The target is a polymerase nucleotidyl transferase domain-containing protein from a Thorarchaeota archaeon.

Target sequence: MSFLQEYREQCRKREDQLRSELKRIVNELVALGAKKVILFGSLVTGDIRPWSDIDLLVILPDDTNSKQWRDRMNDAVVRRVACDILIFNERELEADLPVSIFLREVVSRGEVLYEQ

Starting minibinder: NKKSKSYSLSIKFGSKGVDEEKLSPPVKKALKKINKYMDKVQEIVDKTDDDEDEEADQKLMDIFKKMSKFLEKNKDILESAGFKGSIVIQ

Predicted starting complex, target first:
Amino acid sequence: MSFLQEYREQCRKREDQLRSELKRIVNELVALGAKKVILFGSLVTGDIRPWSDIDLLVILPDDTNSKQWRDRMNDAVVRRVACDILIFNERELEADLPVSIFLREVVSRGEVLYEQ
Amino acid sequence: NKKSKSYSLSIKFGSKGVDEEKLSPPVKKALKKINKYMDKVQEIVDKTDDDEDEEADQKLMDIFKKMSKFLEKNKDILESAGFKGSIVIQ
Repeated sequence: MSFLQEYREQCRKREDQLRSELKRIVNELVALGAKKVILFGSLVTGDIRPWSDIDLLVILPDDTNSKQWRDRMNDAVVRRVACDILIFNERELEADLPVSIFLREVVSRGEVLYEQ
Repeated sequence: NKKSKSYSLSIKFGSKGVDEEKLSPPVKKALKKINKYMDKVQEIVDKTDDDEDEEADQKLMDIFKKMSKFLEKNKDILESAGFKGSIVIQ
């Protein structure tokens, strides 16, 4: 098997690993009270590399303290692959959207995996 | 009938939901260098149709060897920021 073939196989295996793990993590985030979960990054664009991670935006109800929820998530959710999980309650997200091109792109171009 | 080349590629990177804007300047610089290596890798992968292209294979191996060396040199700062990675070519 050529080096190019091995590299492409590693990328395919990584994507499978990420998608399997994604299903599990989303279920756990929802069980912890996530209101909306948006996938962004390489799993949406299709540019999977051997070190690609899972990129999620979690939106919580207005009255949920996002820092305390993150602590609960870190205690309760085992992450078997690298994950970049951004956490906002609705009020925080509304405040940051006008000043963050990145967040606007995540909300507009991301793949909604769960919404109450 | 040339002796078939056989490669074992193991790439492992880990991170914990790190906000890149909050990373220290040395870590940001190291990640930018890794991204530049990977842009070159992707360019070769995208333009190569033949899985048996020996020139493409050699270019990819050279880039991954350089990147592996770079990761080892910067291992401590990357790991302290939550990035763990290794590249093994056999």

Every structure and outcome here is a computed prediction, not a laboratory measurement.

Does Lys16→Phe/Met38→Lys improve the binder's predicted fit to the target? Lys16, in a loop, has no steady contact; Met38, in the first helix, rests against target Tyr7, Arg49 and Trp51.

Result: Yes, predicted binding improves, and this variant becomes the current lead. Phe16 reaches target Arg79, Val81 and Ala82, plausibly burying more nonpolar surface. Lys38 keeps only Trp51, while target Arg49 trades a salt bridge with binder Asp39 for a hydrogen bond with binder Gln42. Either edit could be responsible.

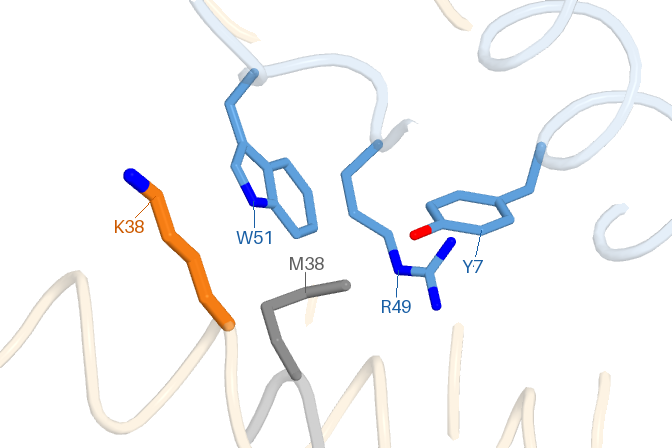
Met38→Lys, with the old side chain gray, the new one orange, and target Tyr7, Arg49 and Trp51 blue. Each close-up shows one of several predicted models, with close polar atoms joined by dashes; a bond that most other predictions lack is treated as absent in the text.

Will the modelled target be bound less tightly after Phe13→Trp/Asp57→Asn/Ala81→Gln? Phe13 grazes target Trp51, and Ala81 has no steady partner. Asp57, in the second helix, lies against target Ser2 and Phe3 and hydrogen-bonds to the backbone of Phe3 and Leu4.

Result: No, about equally tightly in the prediction, so the current lead stays. Asn57 keeps the backbone bonds, which may be what matters here. Neither Trp13 nor Gln81 engages the target.

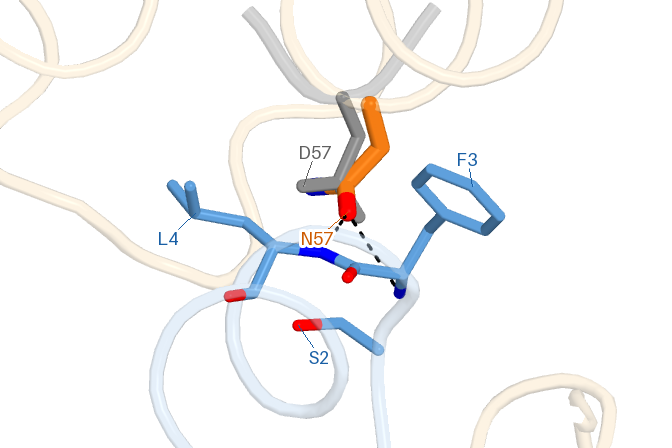
Asp57→Asn beside target Ser2, Phe3 and Leu4.

Is predicted binding enhanced by the Asp50→Met/Asp51→Asn/Asp57→Tyr variant? In the loop between the helices, Asp50 brushes target Leu4, while Asp51 hydrogen-bonds to target Ser2, touches Gln5 and forms a salt bridge with Arg8. Asp57 holds the target backbone.

Result: No, it is greatly diminished, and no reliable pose emerges. Losing the salt bridge or crowding the backbone site with tyrosine could explain this.

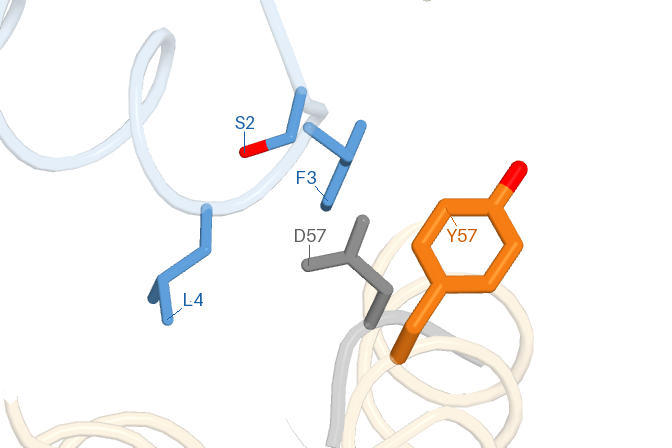
Asp57→Tyr with target Ser2, Phe3 and Leu4.

Does Tyr7→Lys/Ser15→Ala/Val41→Phe improve modelled complementarity? Binder Tyr7 leans on target Ser2 and Phe3; Ser15 skims target Asp53, Ala82 and Cys83; Val41, in the first helix, meets target Tyr7 and Trp51.

Result: No, predicted binding worsens sharply. Lys7 makes only faint contacts, though Ala15 gains a backbone bond with target Cys83. Phe41 adds target Phe3, but binder Phe64 loses target Tyr7, so the new ring may crowd the aromatic cluster.

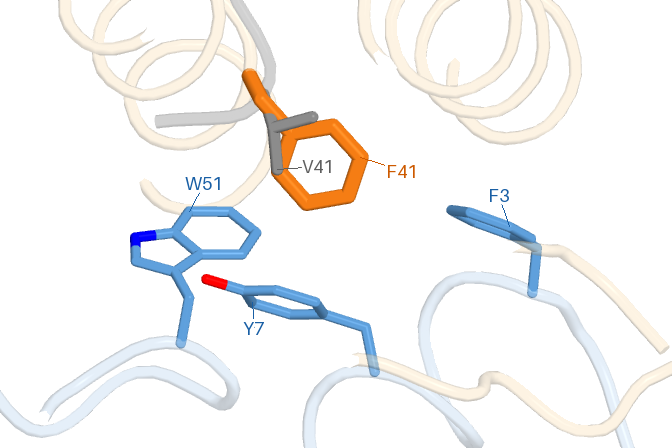
Val41→Phe among target Phe3, Tyr7 and Trp51.

Is a looser hold expected after Lys38→Asp/Val41→Asn/Asp46→Ser? Along the first helix, Lys38 touches target Trp51, Val41 touches target Tyr7 and Trp51, and Asp46 has no lasting contact.

Result: Yes, the computed hold is looser. Asp38 gains a salt bridge with target Arg49, but Asn41 loses both rings and binder Gln42 loses its hydrogen bond. The ion pair probably cannot repay those losses.

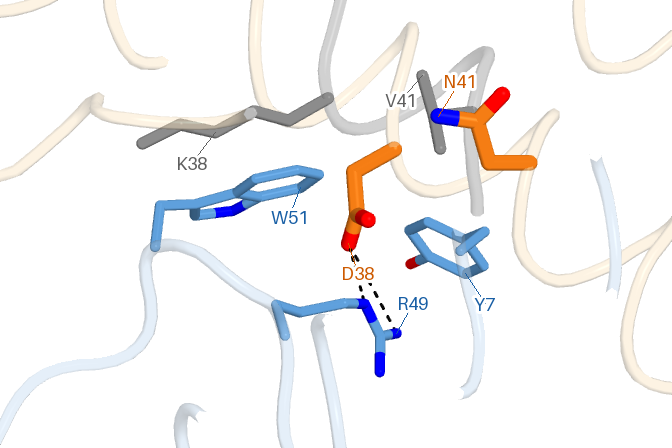
Lys38→Asp/Val41→Asn near target Tyr7, Arg49 and Trp51.

Does Tyr7→Met/Phe16→Lys/Asp57→His enhance computed binding? Binder Tyr7 and Asp57 both sit against target Ser2 and Phe3, and Phe16 covers target Arg79, Val81 and Ala82.

Result: No, predicted binding is diminished. Met7 and Lys16 only graze the target, and His57 touches target Phe3 without the backbone hydrogen bonds. Each loss may contribute.

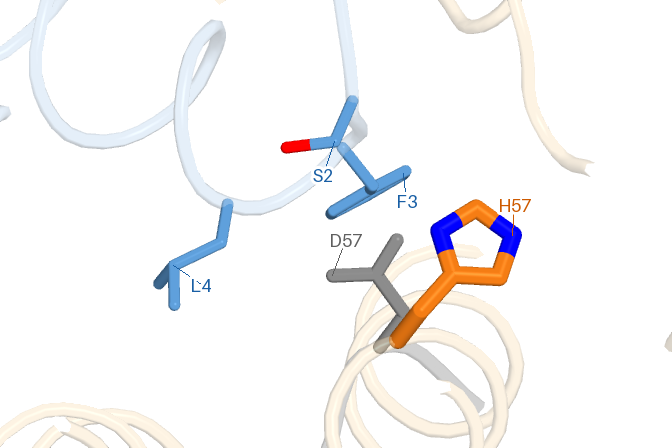
Asp57→His beside target Ser2, Phe3 and Leu4.

Does Tyr7→Leu/Ser15→Asn/Leu60→Gly improve the predicted fit? Binder Tyr7 contacts target Ser2 and Phe3, Ser15 is peripheral, and Leu60, in the second helix, presses on target Phe3 and Leu4.

Result: No, modelled binding is about unchanged, and the current lead stands. Leu7 loses contact, while Asn15 and Gly60 scarcely reach the target. New contacts from the first helix, including binder Val41 with target Phe3, may compensate.

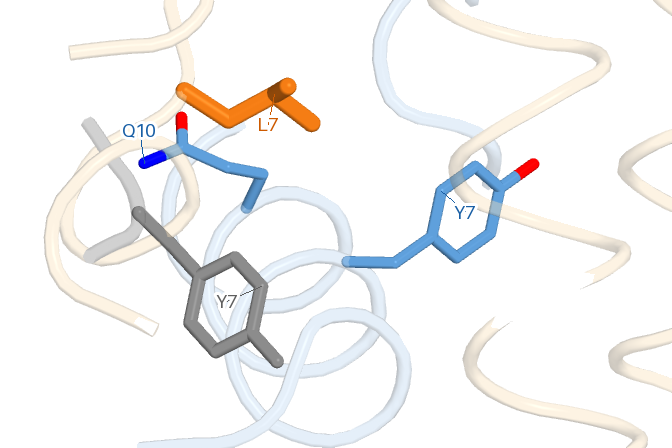
Binder Tyr7→Leu, with the old binder overlaid on the new pose and target Tyr7 and Gln10 drawn.

Will the modelled target be held less tightly after Ile11→Ala/Phe16→Trp? Ile11, on the first strand, meets target Pro50; Phe16 lies on target Arg79, Val81 and Ala82.

Result: No, the predicted hold is much the same, and the edits are not kept. Ala11 still reaches Pro50 and Trp16 adds target Arg80, but binder Leu9 loses its backbone bond to target Gln10. Gain and loss may cancel.

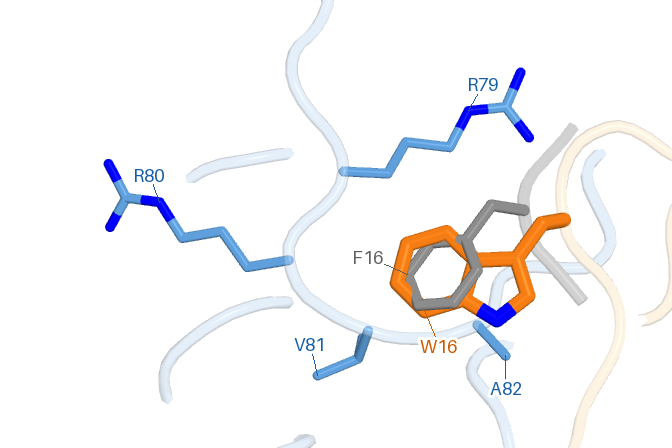
Phe16→Trp with target Arg79, Arg80, Val81 and Ala82.

Is expected binding enhanced by Ser15→Tyr/Ile89→Val? Ser15 skims target Asp53, Ala82 and Cys83, and Ile89, on the second strand, touches target Phe3.

Result: No, it is essentially unaltered, leaving the current lead in place. Tyr15 finds no firm partner and Val89 only brushes Phe3, suggesting that both side chains are marginal.

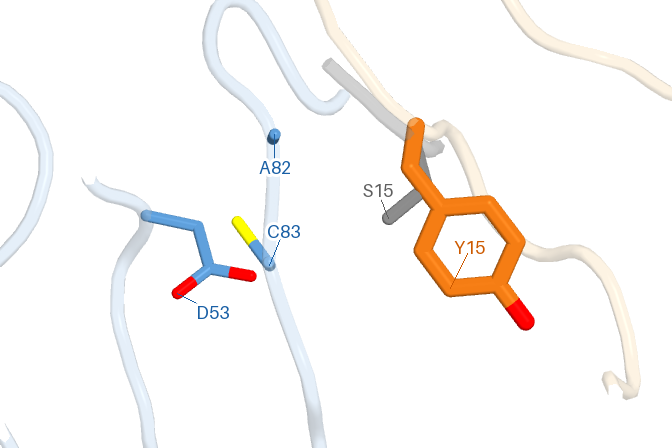
Ser15→Tyr near target Asp53, Ala82 and Cys83.

Does Gly17→Glu/Val45→Pro improve computed complementarity? Gly17, in a loop, grazes target Arg79 and Cys83; Val45, in the first helix, sits on target Leu4 and Tyr7.

Result: No, predicted binding is far worse. Glu17 has no steady contact. Pro45 keeps target Tyr7 and makes a backbone bond to Arg8, but both it and binder Thr48 lose target Leu4. Proline may distort the helix, and the loop may need glycine's flexibility.

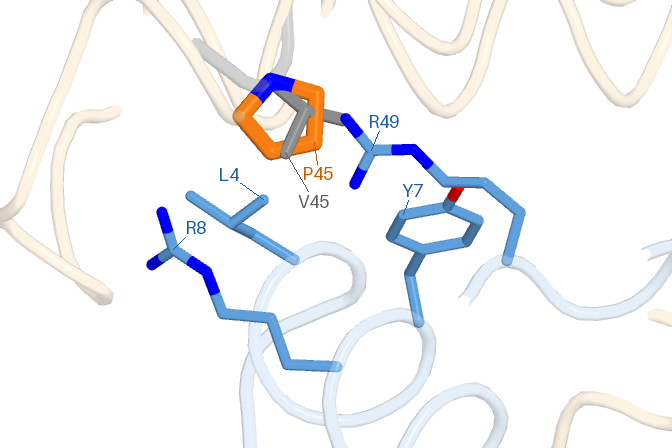
Val45→Pro with target Leu4, Tyr7, Arg8 and Arg49.

Is the target predicted to be bound less tightly after Ser10→Glu/Gly14→Arg/Phe64→Leu? On the first strand, Ser10 has no steady partner and Gly14 brushes target Ala82. Phe64, in the second helix, contacts target Phe3, Tyr7 and Trp51.

Result: No, more tightly in the model, making this the current lead. Leu64 keeps only Phe3, Glu10 grazes target Gln10, and binder Arg14 makes no lasting contact. Binder Ile11 gains target Tyr7 and a backbone bond to Gln10, and binder Phe13 regains target Trp51, though binder Phe16 loses target Val81 and Ala82. The strand may settle better, but no single edit can be credited.

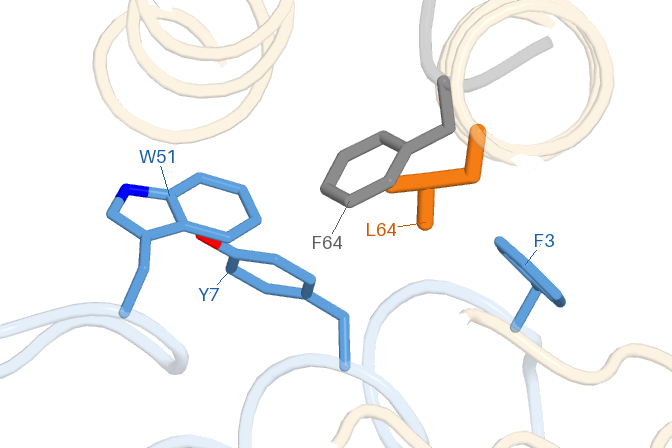
Phe64→Leu facing target Phe3, Tyr7 and Trp51.

Is modelled binding enhanced by Leu9→Arg/Asp57→Ile? Leu9, on the first strand, nestles among target Phe3, Glu6, Tyr7 and Gln10, with a backbone bond to Gln10. Asp57 bonds to the target backbone.

Result: No, it is severely diminished, with no trustworthy pose. Arginine probably puts charge into a largely nonpolar site, and isoleucine's side chain cannot hydrogen-bond.

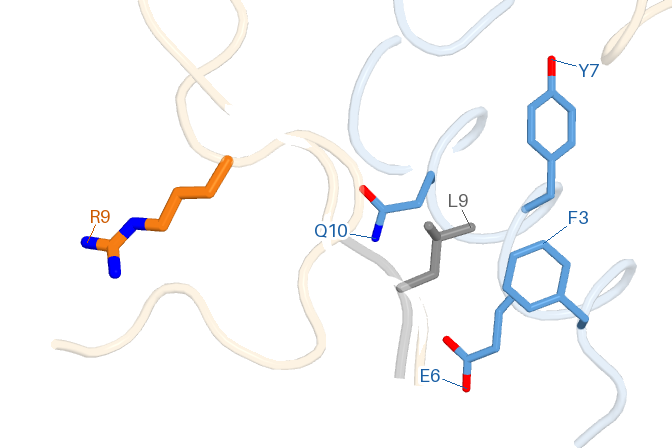
Leu9→Arg overlaid on the earlier design's pose, with target Phe3, Glu6, Tyr7 and Gln10.

Does Ile11→Arg/Lys38→Trp/Thr48→Glu improve the computed fit? Ile11 engages target Tyr7, Gln10 and Pro50, and Lys38 meets target Trp51. Loop residue Thr48 touches target Leu4 and makes a backbone bond to Arg8.

Result: No, predicted binding worsens greatly, and the binder cannot be placed with confidence. Three larger side chains, two of them charged, may overfill the interface.

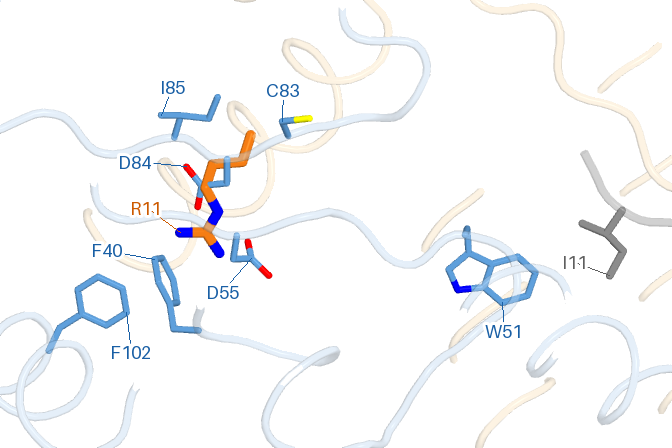
Ile11→Arg overlaid on the earlier design's pose, with target Phe40, Trp51, Asp55, Cys83, Asp84, Ile85 and Phe102.

Will the predicted grip loosen after Glu10→His/Ser15→Pro? These strand residues lightly touch target Gln10 and Ala82, respectively.

Result: Yes, the modelled grip is much looser. Both light contacts persist, but binder Ile11 loses its backbone bond to target Gln10. Since variants with Asn15 or Tyr15 hold level, proline may be disrupting the strand, although His10 could contribute.

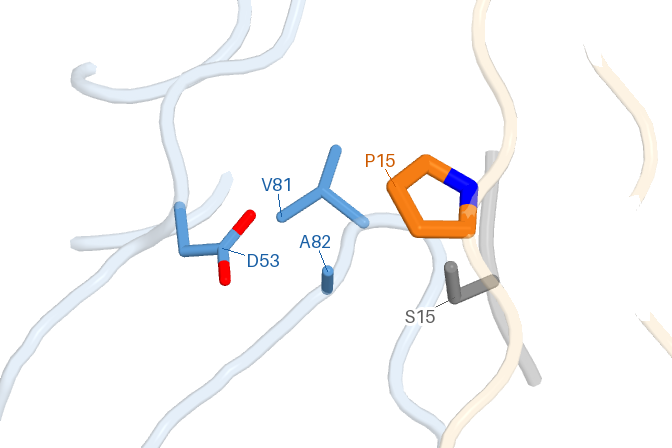
Ser15→Pro near target Asp53, Val81 and Ala82.

Is computed binding enhanced by Leu9→Phe/Val41→Leu? Leu9 lies among target Phe3, Glu6, Tyr7 and Gln10, and Val41 spans target Tyr7 and Trp51.

Result: No, it falls steeply. Phe9 keeps the same partners, but binder Leu41 and Leu60 lose target Tyr7, and binder Met67 loses target Trp51. Despite some new contacts nearby, the extra bulk likely upsets a snug fit.

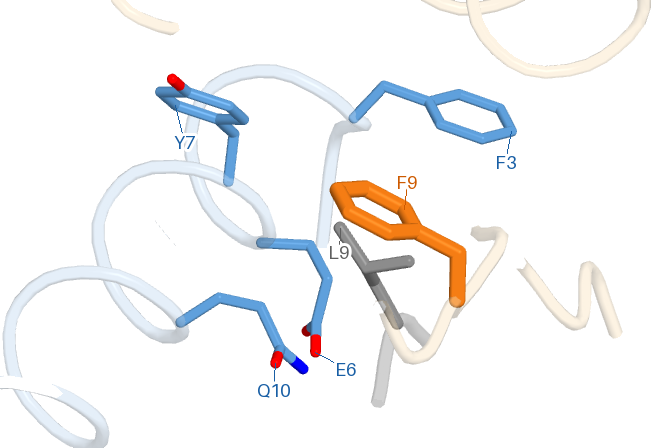
Leu9→Phe among target Phe3, Glu6, Tyr7 and Gln10.

Does Arg14→Glu/Asp57→Asn improve predicted complementarity? Binder Arg14 has no steady partner, while Asp57 bonds to the backbone of target Phe3 and Leu4.

Result: Yes, computed binding improves, and this becomes the current lead. Glu14 forms a salt bridge with target Arg14, touches target Val81 and hydrogen-bonds to the backbone of Ala82. Asn57 keeps the backbone bonds. Because Asn57 also appears in a neutral variant, the charge reversal is the likelier cause, though it is never tested alone.

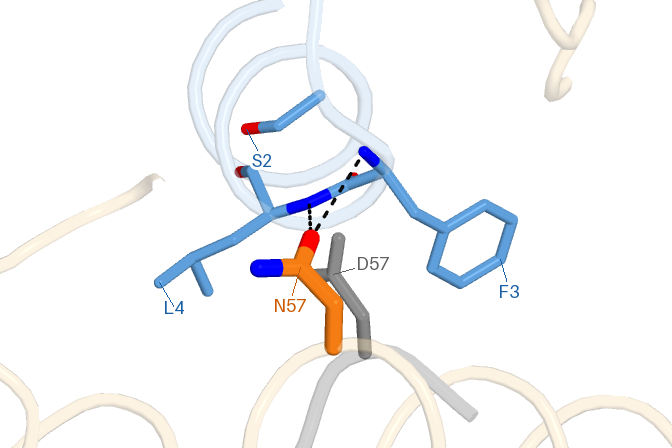
Asp57→Asn with target Ser2, Phe3 and Leu4.

This last variant is the best overall, with a confidently modelled interface and far better predicted binding than the start. It carries Ser10→Glu/Gly14→Glu/Lys16→Phe/Met38→Lys/Asp57→Asn/Phe64→Leu.

Final sequence: NKKSKSYSLEIKFESFGVDEEKLSPPVKKALKKINKYKDKVQEIVDKTDDDEDEEANQKLMDILKKMSKFLEKNKDILESAGFKGSIVIQ

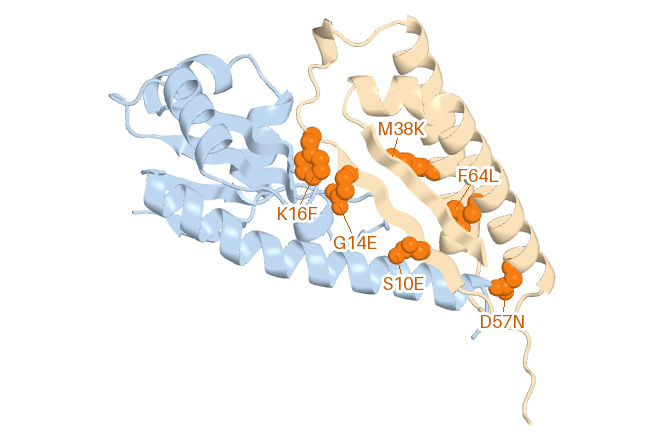
The final complex, with the target pale blue, the binder pale orange, and side chains that differ from the start as orange spheres.

The predictions favor a closely fitted nonpolar surface over target Phe3, Leu4, Tyr7 and Trp51, built from binder Leu9, Ile11, Phe13, Val41, Val45, Leu60, Met61 and Leu64. Positions 11 and 60 appear to tolerate trimming, whereas every variant that replaces Leu9 or Val41 fares worse.

Around that core, they favor binder Asp or Asn at 57 for the backbone of target Phe3 and Leu4, Asp51 opposite target Arg8, Glu14 opposite target Arg14, and an aromatic ring at 16 against target Arg79 and Val81. The first strand's backbone bonds to target Gln10 also seem worth preserving.

They disfavor extra bulk or polarity at binder positions 9 and 41, arginine at 11, bulky or nonpolar residues at 57, and proline at 15 or 45. Each caution is an inference from edits made in combination.